# Side-chain changes in a minibinder against a Deinococcus DUF4259 protein

The target is a DUF4259 domain-containing protein from Deinococcus.

Target sequence: MSTWGTGSFENDSAADFLAEVTEDGMVALEEAFEVILDPDMEYVEAEEGARAVAAAEIVAAGATGDTTRVTDAALRAWLDEQAPEDFQGLQPLAVRALDRVLSDDSELQDIWADSDDAETWANDVRRVLHALA

Starting binder sequence: RREEILAELKRLGPEEAVEFFSREMRPEIERAYAQAKALPWRARVSFWAAQRKRYLGDLSKEERKALAKEASKRARREGNEFYAELLRGSLAQ

A model of the two together, with the target as the first chain:
């Protein structure tokens, strides 16, 4: 997985995931969360973690109407077609997923913890968590 | 044979254990990797969980997690995902 920043969409896994959202809709968001919450996934791989962070950002944008962090034109158009209530229904699942991404069971967390940008990344994830509250 | 491999994994530190397991279980890892590639993305979670239970089930969760973390470090350092998948439980390909 190539990564060029600490933000929710600044990696290849997140970028590829945006197409899944515009093609499959709300199901893609729900699946991204459910995969990393599956008890059979004892160690959440960085790609699945990155998809869950991107999904949580999308849920936050759709639920609140604040799309300032959504720069992809196709995703923005898709968001405009959706009811905020549908995103609000996913907020509890999104919160659980991000808690796991920030946990000791997360490869994404382990990768960032070994870098100078660990707190920048973690604070950005916590920003998304706050928006979902 | 599995008992002997498990005893050695518990004796070794994480870095040596990943190398030992990758060497000793190479045919099994190769077969598992080929099988996983044929599965839909989501089915791979259950598949790798079953493989870990089969070969590593007598280790504690904390022991398996330590091996997965070390396998992740090694895969990133060397660019070799082959050694990591069974220990890590990869969905991504």
């Amino acid at each position: 997985m190539s990564t060029w920043g600490t933000g929710s969409f600044e990696n290849d896994s997140a970028a590829d995931f945006l197409a899944e959202v515009t093609e499959d809709g709300m199901v893609a968001l729900e699946e991204a969360f459910e995969v990393i919450l599956d008890p059979d996934m004892e160690y959440v791989e960085a790609e699945e973690g990155a998809r869950a962070v991107a999904a949580a950002e999308i849920v936050a944008a759709g639920a609140t109407g604040d799309t300032t962090r959504v720069t992809d034109a196709a995703l923005r158009a898709w968001l405009d077609e959706q009811a905020p209530e549908d995103f609000q229904g996913l907020q509890p699942l999104a919160v659980r997923a991000l808690d796991r991404v920030l946990s000791d069971d997360s490869e994404l967390q382990d990768i960032w913890a070994d870098s100078d940008d660990a707190e920048t990344w973690a604070n950005d994830v916590r920003r998304v968590l706050h928006a979902l509250a | 044979r599995r008992e002997e491999i498990l005893a050695e994994l518990k004796r070794l530190g994480p870095e040596e254990a990943v190398e030992f397991f990758s060497r000793e279980m190479r045919p099994e890892i190769e077969r598992a990797y080929a099988q996983a590639k044929a599965l839909p993305w989501r089915a791979r979670v259950s598949f790798w969980a079953a493989q870990r239970k089969r070969y590593l089930g007598d280790l504690s969760k904390e022991e398996r997690k330590a091996l997965a973390k070390e396998a992740s470090k090694r895969a990133r350092r060397e660019g070799n995902e082959f050694y990591a998948e069974l220990l890590r439980g990869s969905l991504a390909q």

All structures and effects on binding described here are computed predictions, not measurements.

1. The first candidate makes the changes R52F, K69S and R88M in the starting binder, which serves as the parent sequence. R52, on helix 3, hydrogen-bonds to the backbone of target D40. K69, on helix 4, lies against target Y43, bonds to the D104 backbone and forms salt bridges with D104 and D110. R88, on helix 5, touches target Y43 and pairs with E45 and E107. Computationally, this binder compares very unfavorably with the parent sequence. No reliable complex emerges, perhaps because three positive charges are withdrawn from an acidic surface at once.

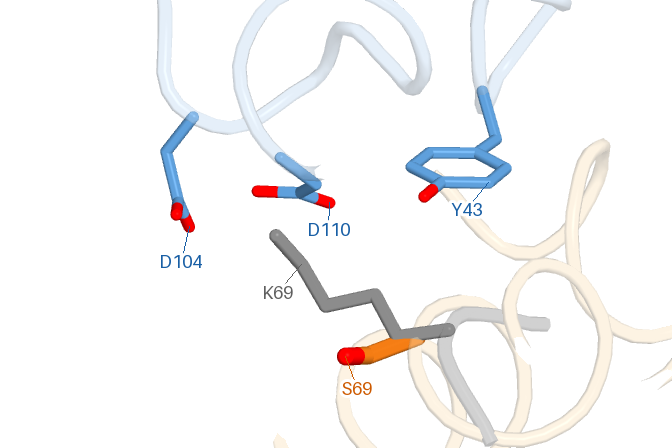
K69S, overlaid on the parent pose, with the old side chain gray, the new one orange and target Y43, D104 and D110 blue. The close-ups each come from a single predicted structure, whose polar contacts are dashed; the text counts only contacts that most of the models share.

2. R42H and R76L replace two arginines. R42, on helix 3, pairs with target E34 and touches V35, while R76, on helix 4, pairs with target E107 and touches I111. The variant is predicted to bind far more weakly than the parent sequence. L76 still meets I111, but H42 only grazes target E31, and the binder's loop loses its hydrogen bonds to target E45. Nonpolar contact apparently cannot make up for the missing salt bridges.

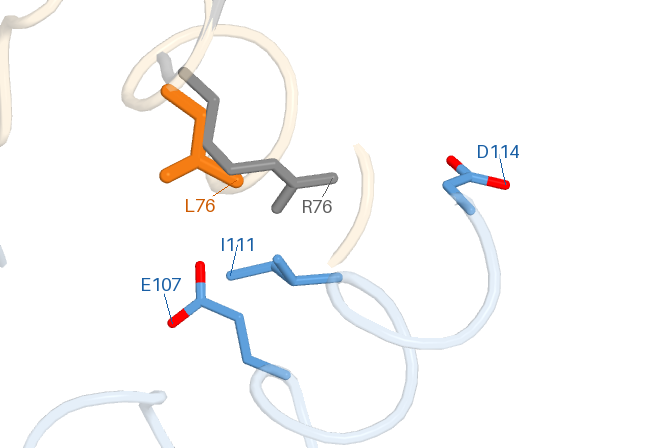
R76L with target E107, I111 and D114.

3. S46L enlarges a helix 3 serine that just brushes target D40, and R76S shortens the arginine reaching target E107 and I111. For this binder, the pair is predicted to hinder binding severely. The binder cannot be placed with confidence. Serine lacks arginine's charge and reach, and leucine may sit poorly beside a carboxylate, so either could be responsible.

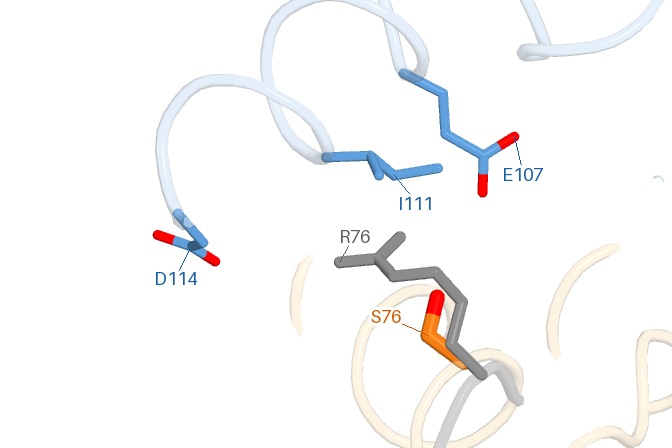
R76S with target E107, I111 and D114.

4. A49S alters a helix 3 alanine resting on target D40, and K69M replaces the lysine that meets target Y43, D104 and D110. For this variant, we'd expect binding to be much weaker than that of the parent sequence. Its position on the target is uncertain. Methionine resembles lysine's hydrocarbon stem but lacks its charged tip, which suggests that the tip matters, although A49S may contribute.

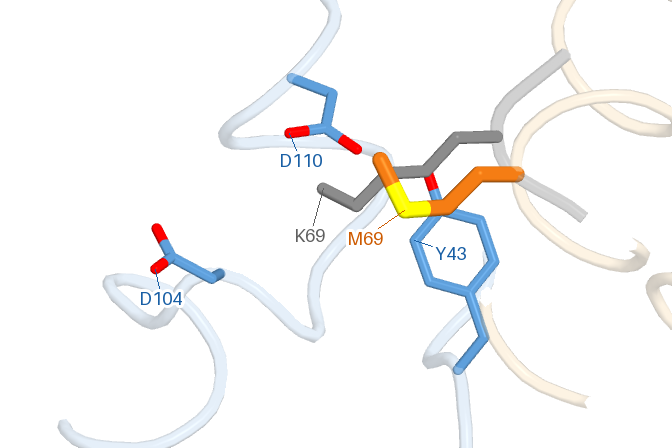
K69M with target Y43, D104 and D110.

5. This candidate combines R64K, S72L and R88W. On helix 4, R64 pairs with target E42 and S72 hydrogen-bonds to target E107, a glutamate that binder R88 also engages. Against the target, this form is predicted to perform far worse than the parent sequence. No dependable arrangement is found. A plausible cause is that bulky, largely nonpolar groups replace polar partners of E107.

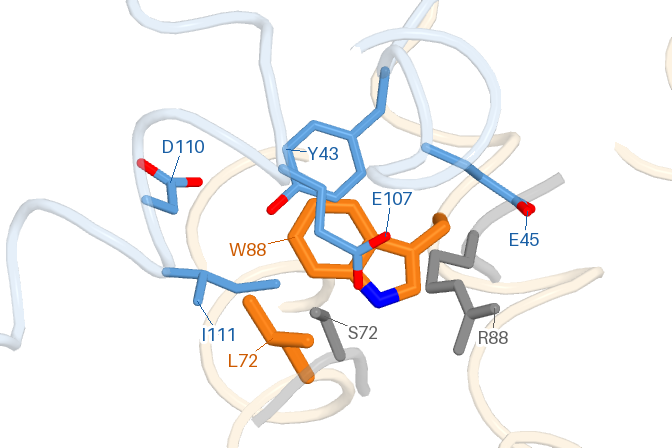
R88W and S72L, overlaid on the parent pose, with target Y43, E45, E107, D110 and I111.

6. K69R, R76W and S90Q come together. K69 pairs with target D104 and D110, R76 pairs with target E107, and the loop residue S90 hydrogen-bonds to target E45. Computationally, the binder carrying these changes binds less well than the parent sequence. Q90 keeps hold of E45, and W76 touches target M1 and I111 while hydrogen-bonding to E107. R69 still pairs with D110, but neither it nor binder K65 now forms a salt bridge with D104. The lost charge pairs probably outweigh the added packing.

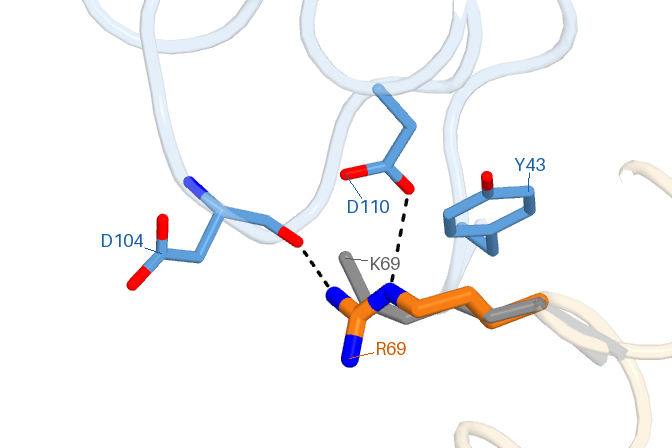
K69R with target Y43, D104 and D110.

7. R64A, K69R and S90I alter the binder's links to target E42, to D104 and D110, and to E45, respectively. The variant is predicted to show much weaker binding than the parent sequence. Its contacts cannot be trusted, but the side chains of alanine and isoleucine make no hydrogen bonds, so E42 and E45 likely lose partners.

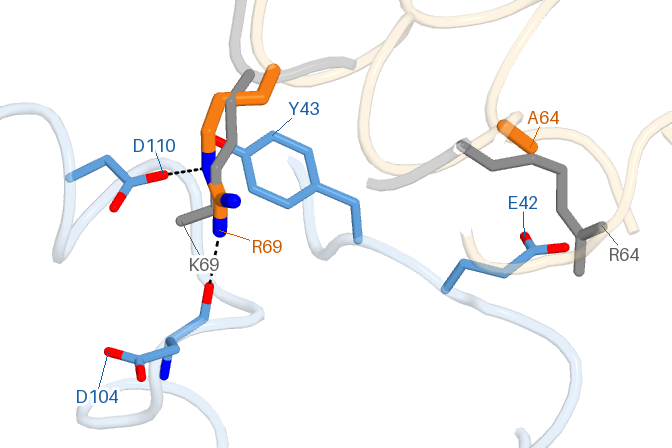
K69R and R64A with target E42, Y43, D104 and D110.

8. The changes are V45T, R64G and R88Y. V45, on helix 3, sits against target D38, D40 and M41, while the arginines pair with target E42, E45 and E107. For this binder, the combination is expected to hinder binding greatly. T45 meets target V35 instead, G64 makes no lasting contact, and Y88 lies against target Y43, E45 and E107 without salt bridges. Binder R42 gains a pairing with target D24, but binder W41 and L91 lose contacts, suggesting a disturbance across the interface.

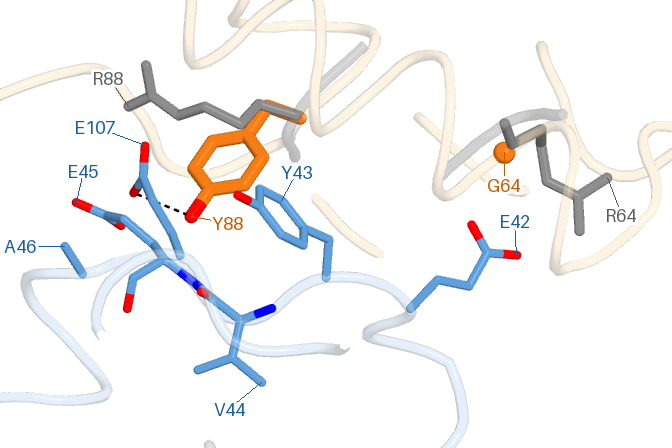
R88Y and R64G with target E42, Y43, V44, E45, A46 and E107.

9. K69N and R76N put asparagine at the helix 4 positions that pair with target D104, D110 and E107. We'd expect this variant's binding to fall far below that of the parent sequence. No convincing binding mode appears. Short neutral amides, though polar, seem poor substitutes for long cations facing these carboxylates.

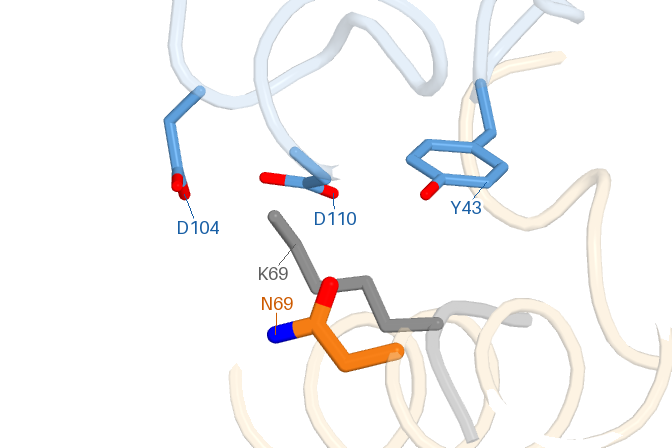
K69N, overlaid on the parent pose, with target Y43, D104 and D110.

10. K61E reverses a helix 4 charge that skims target E42, and A92S adds a hydroxyl to a loop residue lightly touching target E45 and E47. Against the target, this form is modelled as on a par with the parent sequence, and it is not kept. S92 hydrogen-bonds to E45 and touches target Y43, whereas E61 brings a like charge against E42, and binder K65 and L91 lose contacts. Gains and losses may cancel.

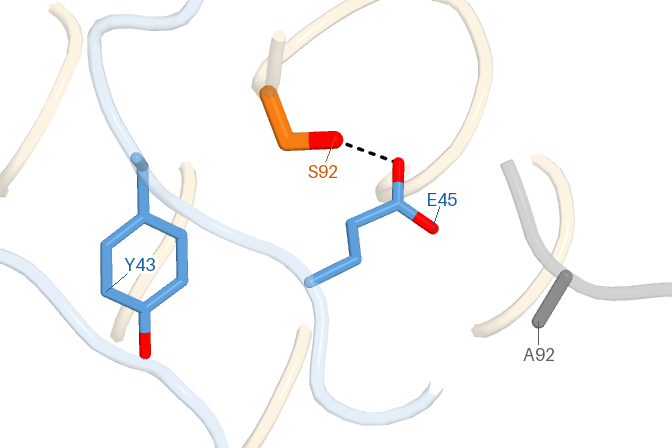
A92S, with the parent binder overlaid on the new pose, beside target Y43 and E45.

11. K61R and R64L both face target E42, which K61 skims and R64 holds in a salt bridge. Computationally, this binder compares unfavorably with the parent sequence. R61 pairs with target D40 and E42 and bonds to the P39 backbone, but L64 has no stable partner. The links from binder K65 to target D104 and from binder L91 to target E45 also disappear. Arginine at 61 apparently does not compensate for its removal at 64.

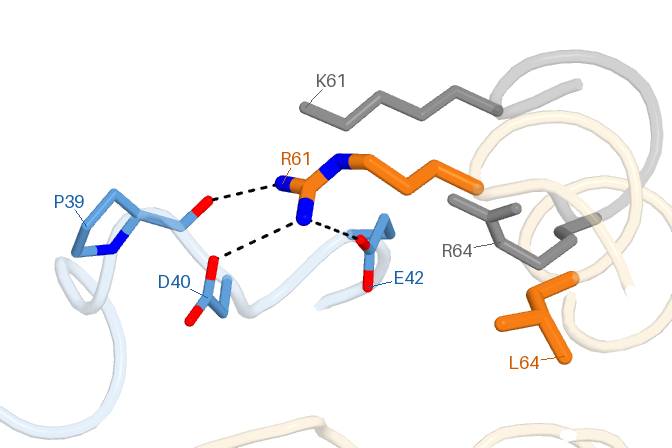
K61R and R64L with target P39, D40 and E42.

12. V45P replaces the valine against target D38, D40 and M41, and K69R replaces the lysine between target D104 and D110. The variant is predicted to bind more weakly than the parent sequence. The binder shifts, P45 disengages, and R69 keeps the D110 salt bridge but not the one to D104. Contacts form elsewhere, yet binder W41 leaves target V35 and binder R52 releases target D40. Proline, which lacks a backbone amide hydrogen, may distort helix 3.

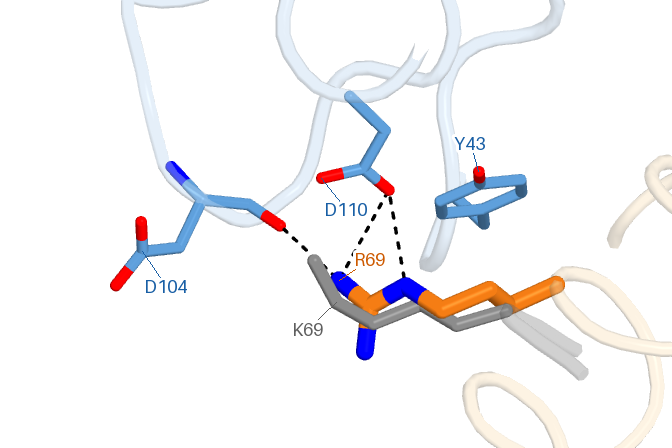
K69R with target Y43, D104 and D110.

13. K69Y and R76V replace partners of target D104, D110 and E107, while L91Y enlarges a loop leucine touching target M41 and E48. For this binder, the set is predicted to hinder binding severely. No well-defined complex results. Loss of the helix 4 charges is again a likely cause, though the tyrosines may also crowd the interface.

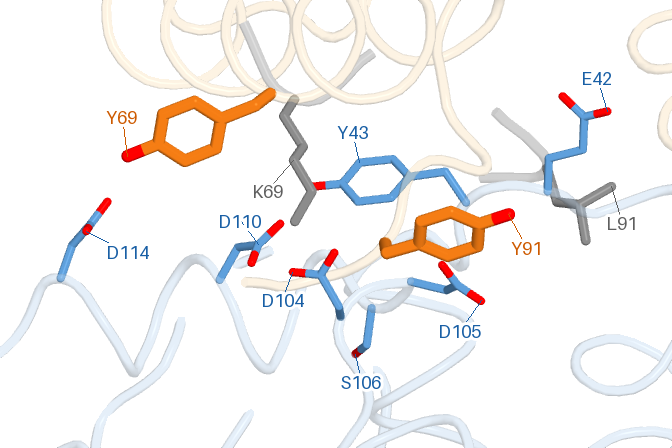
L91Y and K69Y, overlaid on the parent pose, with target E42, Y43, D104, D105, S106, D110 and D114.

14. R42K and A49N both lie on helix 3, where R42 meets target E34 and V35 and A49 rests on target D40. For this variant, we'd expect stronger binding than for the parent sequence. K42 pairs with both E31 and E34 of the target, N49 stays against D40, and binder K53 gains a salt bridge to D40. The added charge pairing plausibly outweighs some packing lost by binder V45 and R88, though neither change is tested alone. Both are carried into the new parent sequence.

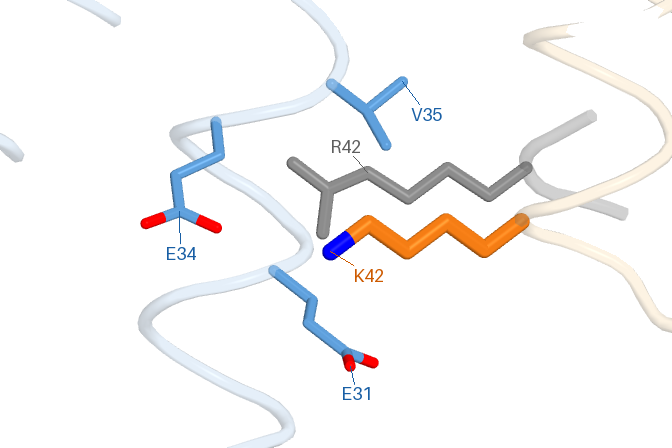
R42K with target E31, E34 and V35.

15. K61R, A68G and K69R run along helix 4. K61 now rests on target E42, A68 on target Y43, and K69 still bridges target D104 and D110. Against the target, this form is predicted to perform far worse than the parent sequence. R69 keeps the lysine's partners, G68 scarcely reaches Y43, and R61 pairs with target D105 but approaches the positive R100. Repulsion, lost packing and glycine's tendency to loosen helices could all contribute.

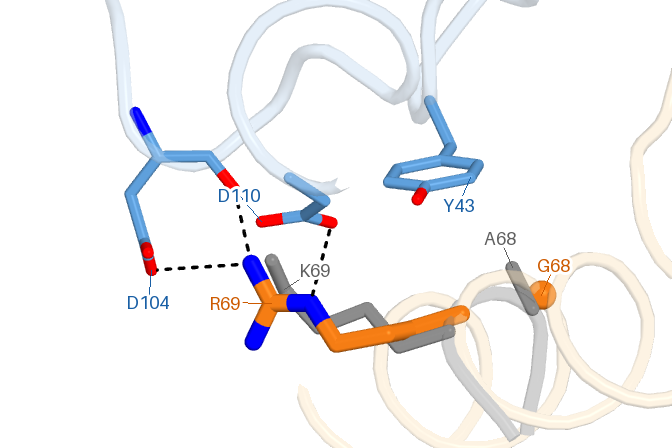
K69R and A68G with target Y43, D104 and D110.

16. This candidate carries K65M, R88Q and L91K. K65, on helix 4, pairs with target D104 and D105, R88 pairs with target E107, and the L91 backbone bonds to target E45. Computationally, this binder compares favorably with the parent sequence. M65 nestles against target E42, Y43 and D105, while Q88 and K91 make no persistent contact. Methionine packing is the most visible explanation, but its effect is not isolated. All three changes enter the parent sequence.

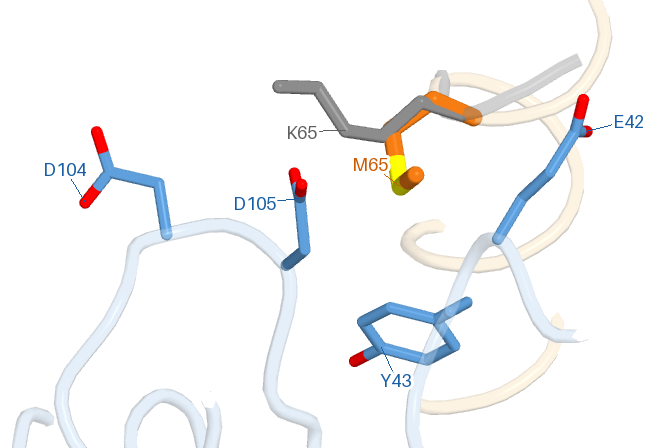
K65M with target E42, Y43, D104 and D105.

17. M65L replaces the methionine against target E42, Y43 and D105, and R76S replaces an arginine that now touches target I111 and pairs with D114. The variant is expected to show weaker binding than the parent sequence. L65 keeps Y43 and D105 but misses E42, S76 holds nothing steadily, and binder W41 loses target E31. Reduced reach at either position may explain the decline.

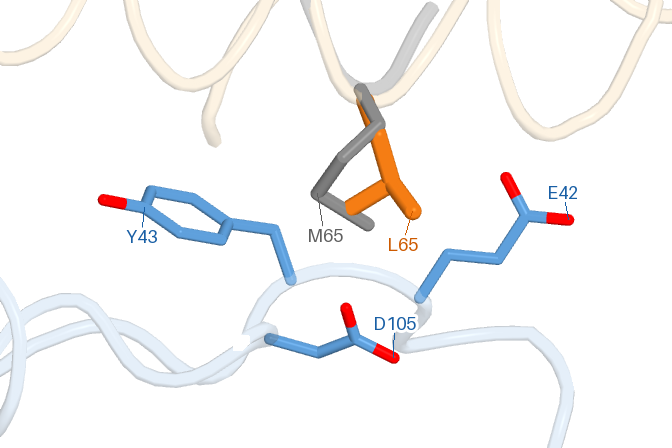
M65L with target E42, Y43 and D105.

18. R52W, R64W and F82W introduce three tryptophans. R52 now only brushes target D40 and E45, R64 pairs with target E42, and F82, on helix 5, has no regular target contact. For this binder, the changes are expected to hinder binding greatly. The binder has no reliable placement, possibly because the E42 salt bridge is gone or the large rings fit poorly.

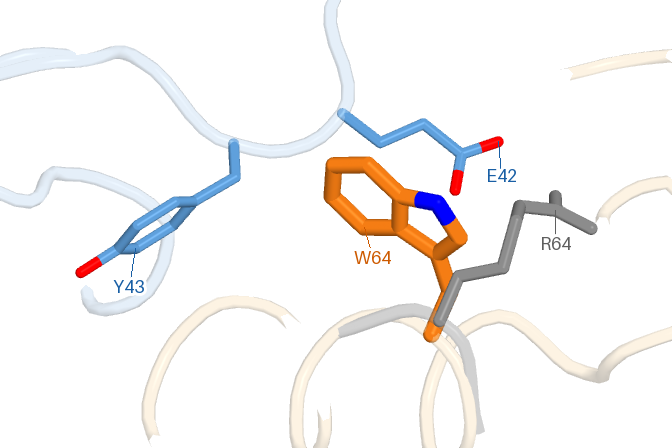
R64W with target E42 and Y43.

19. W41R, M65R and F82Y are combined. W41, on helix 3, lies against target E31, V35 and R51 and hydrogen-bonds to E48. M65 covers target E42, Y43 and D105, and F82 has no settled target partner. We'd expect binding to be much weaker than that of the parent sequence. R41 pairs with E48 but sits beside the like-charged R51, R65 trades packing for a salt bridge to D105, and Y82 remains unengaged. New charge pairs apparently do not repay the lost packing.

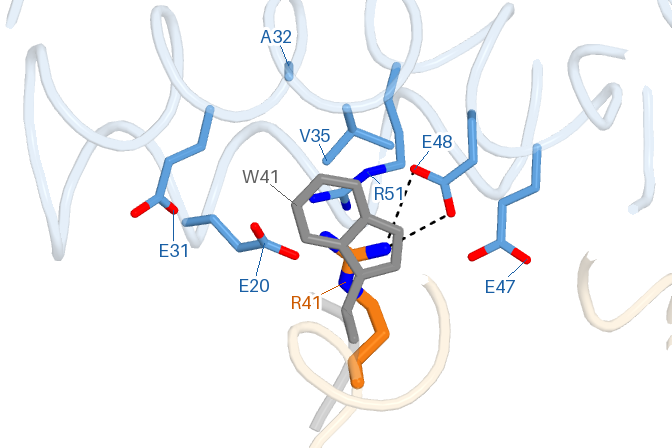
W41R with target E20, E31, A32, V35, E47, E48 and R51.

The best design overall is candidate 16, which carries R42K, A49N, K65M, R88Q and L91K. Its interface is modelled with confidence, and it is predicted to bind far better than the starting binder.

Final sequence: RREEILAELKRLGPEEAVEFFSREMRPEIERAYAQAKALPWKARVSFWNAQRKRYLGDLSKEERMALAKEASKRARREGNEFYAELLQGSKAQ

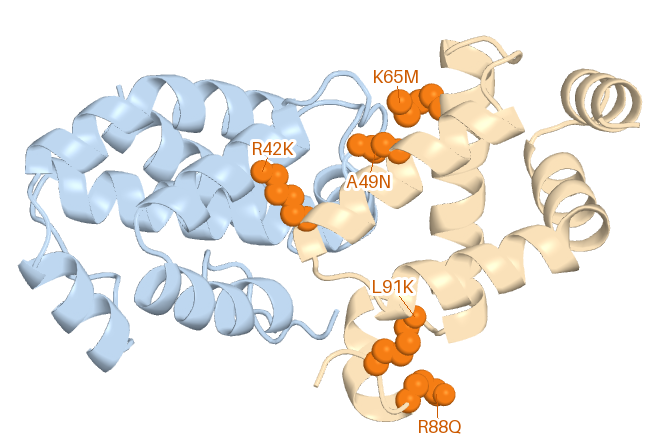
The final complex, with the target pale blue, the binder pale orange and the side chains that differ from the start as orange spheres.

The predictions favor a binder whose helices 3 and 4 meet this acidic target with long positive side chains while covering its nonpolar patches. On helix 3, the aromatic W41 and compact V45 cover target V35, K42 pairs with target E31, and N49 and K53 engage target D40. On helix 4, the flexible, uncharged M65 and the small A68 and S72 surround target Y43, with S72 also hydrogen-bonding to target E107. The charged anchors there are R64 for target E42, K69 for target D110 and the D104 backbone, and R76 for target D114. The original contacts of binder positions 88 and 91 appear dispensable, at least alongside M65.

Every candidate that replaces binder R64, K69 or R76 is predicted to bind less well, even when the charge is kept, although each also carries other changes. With the same caution, the predictions disfavor glycine or proline in the contacting helices, several bulky aromatics added at once, and arginine in place of the packing residues at binder positions 41 and 65.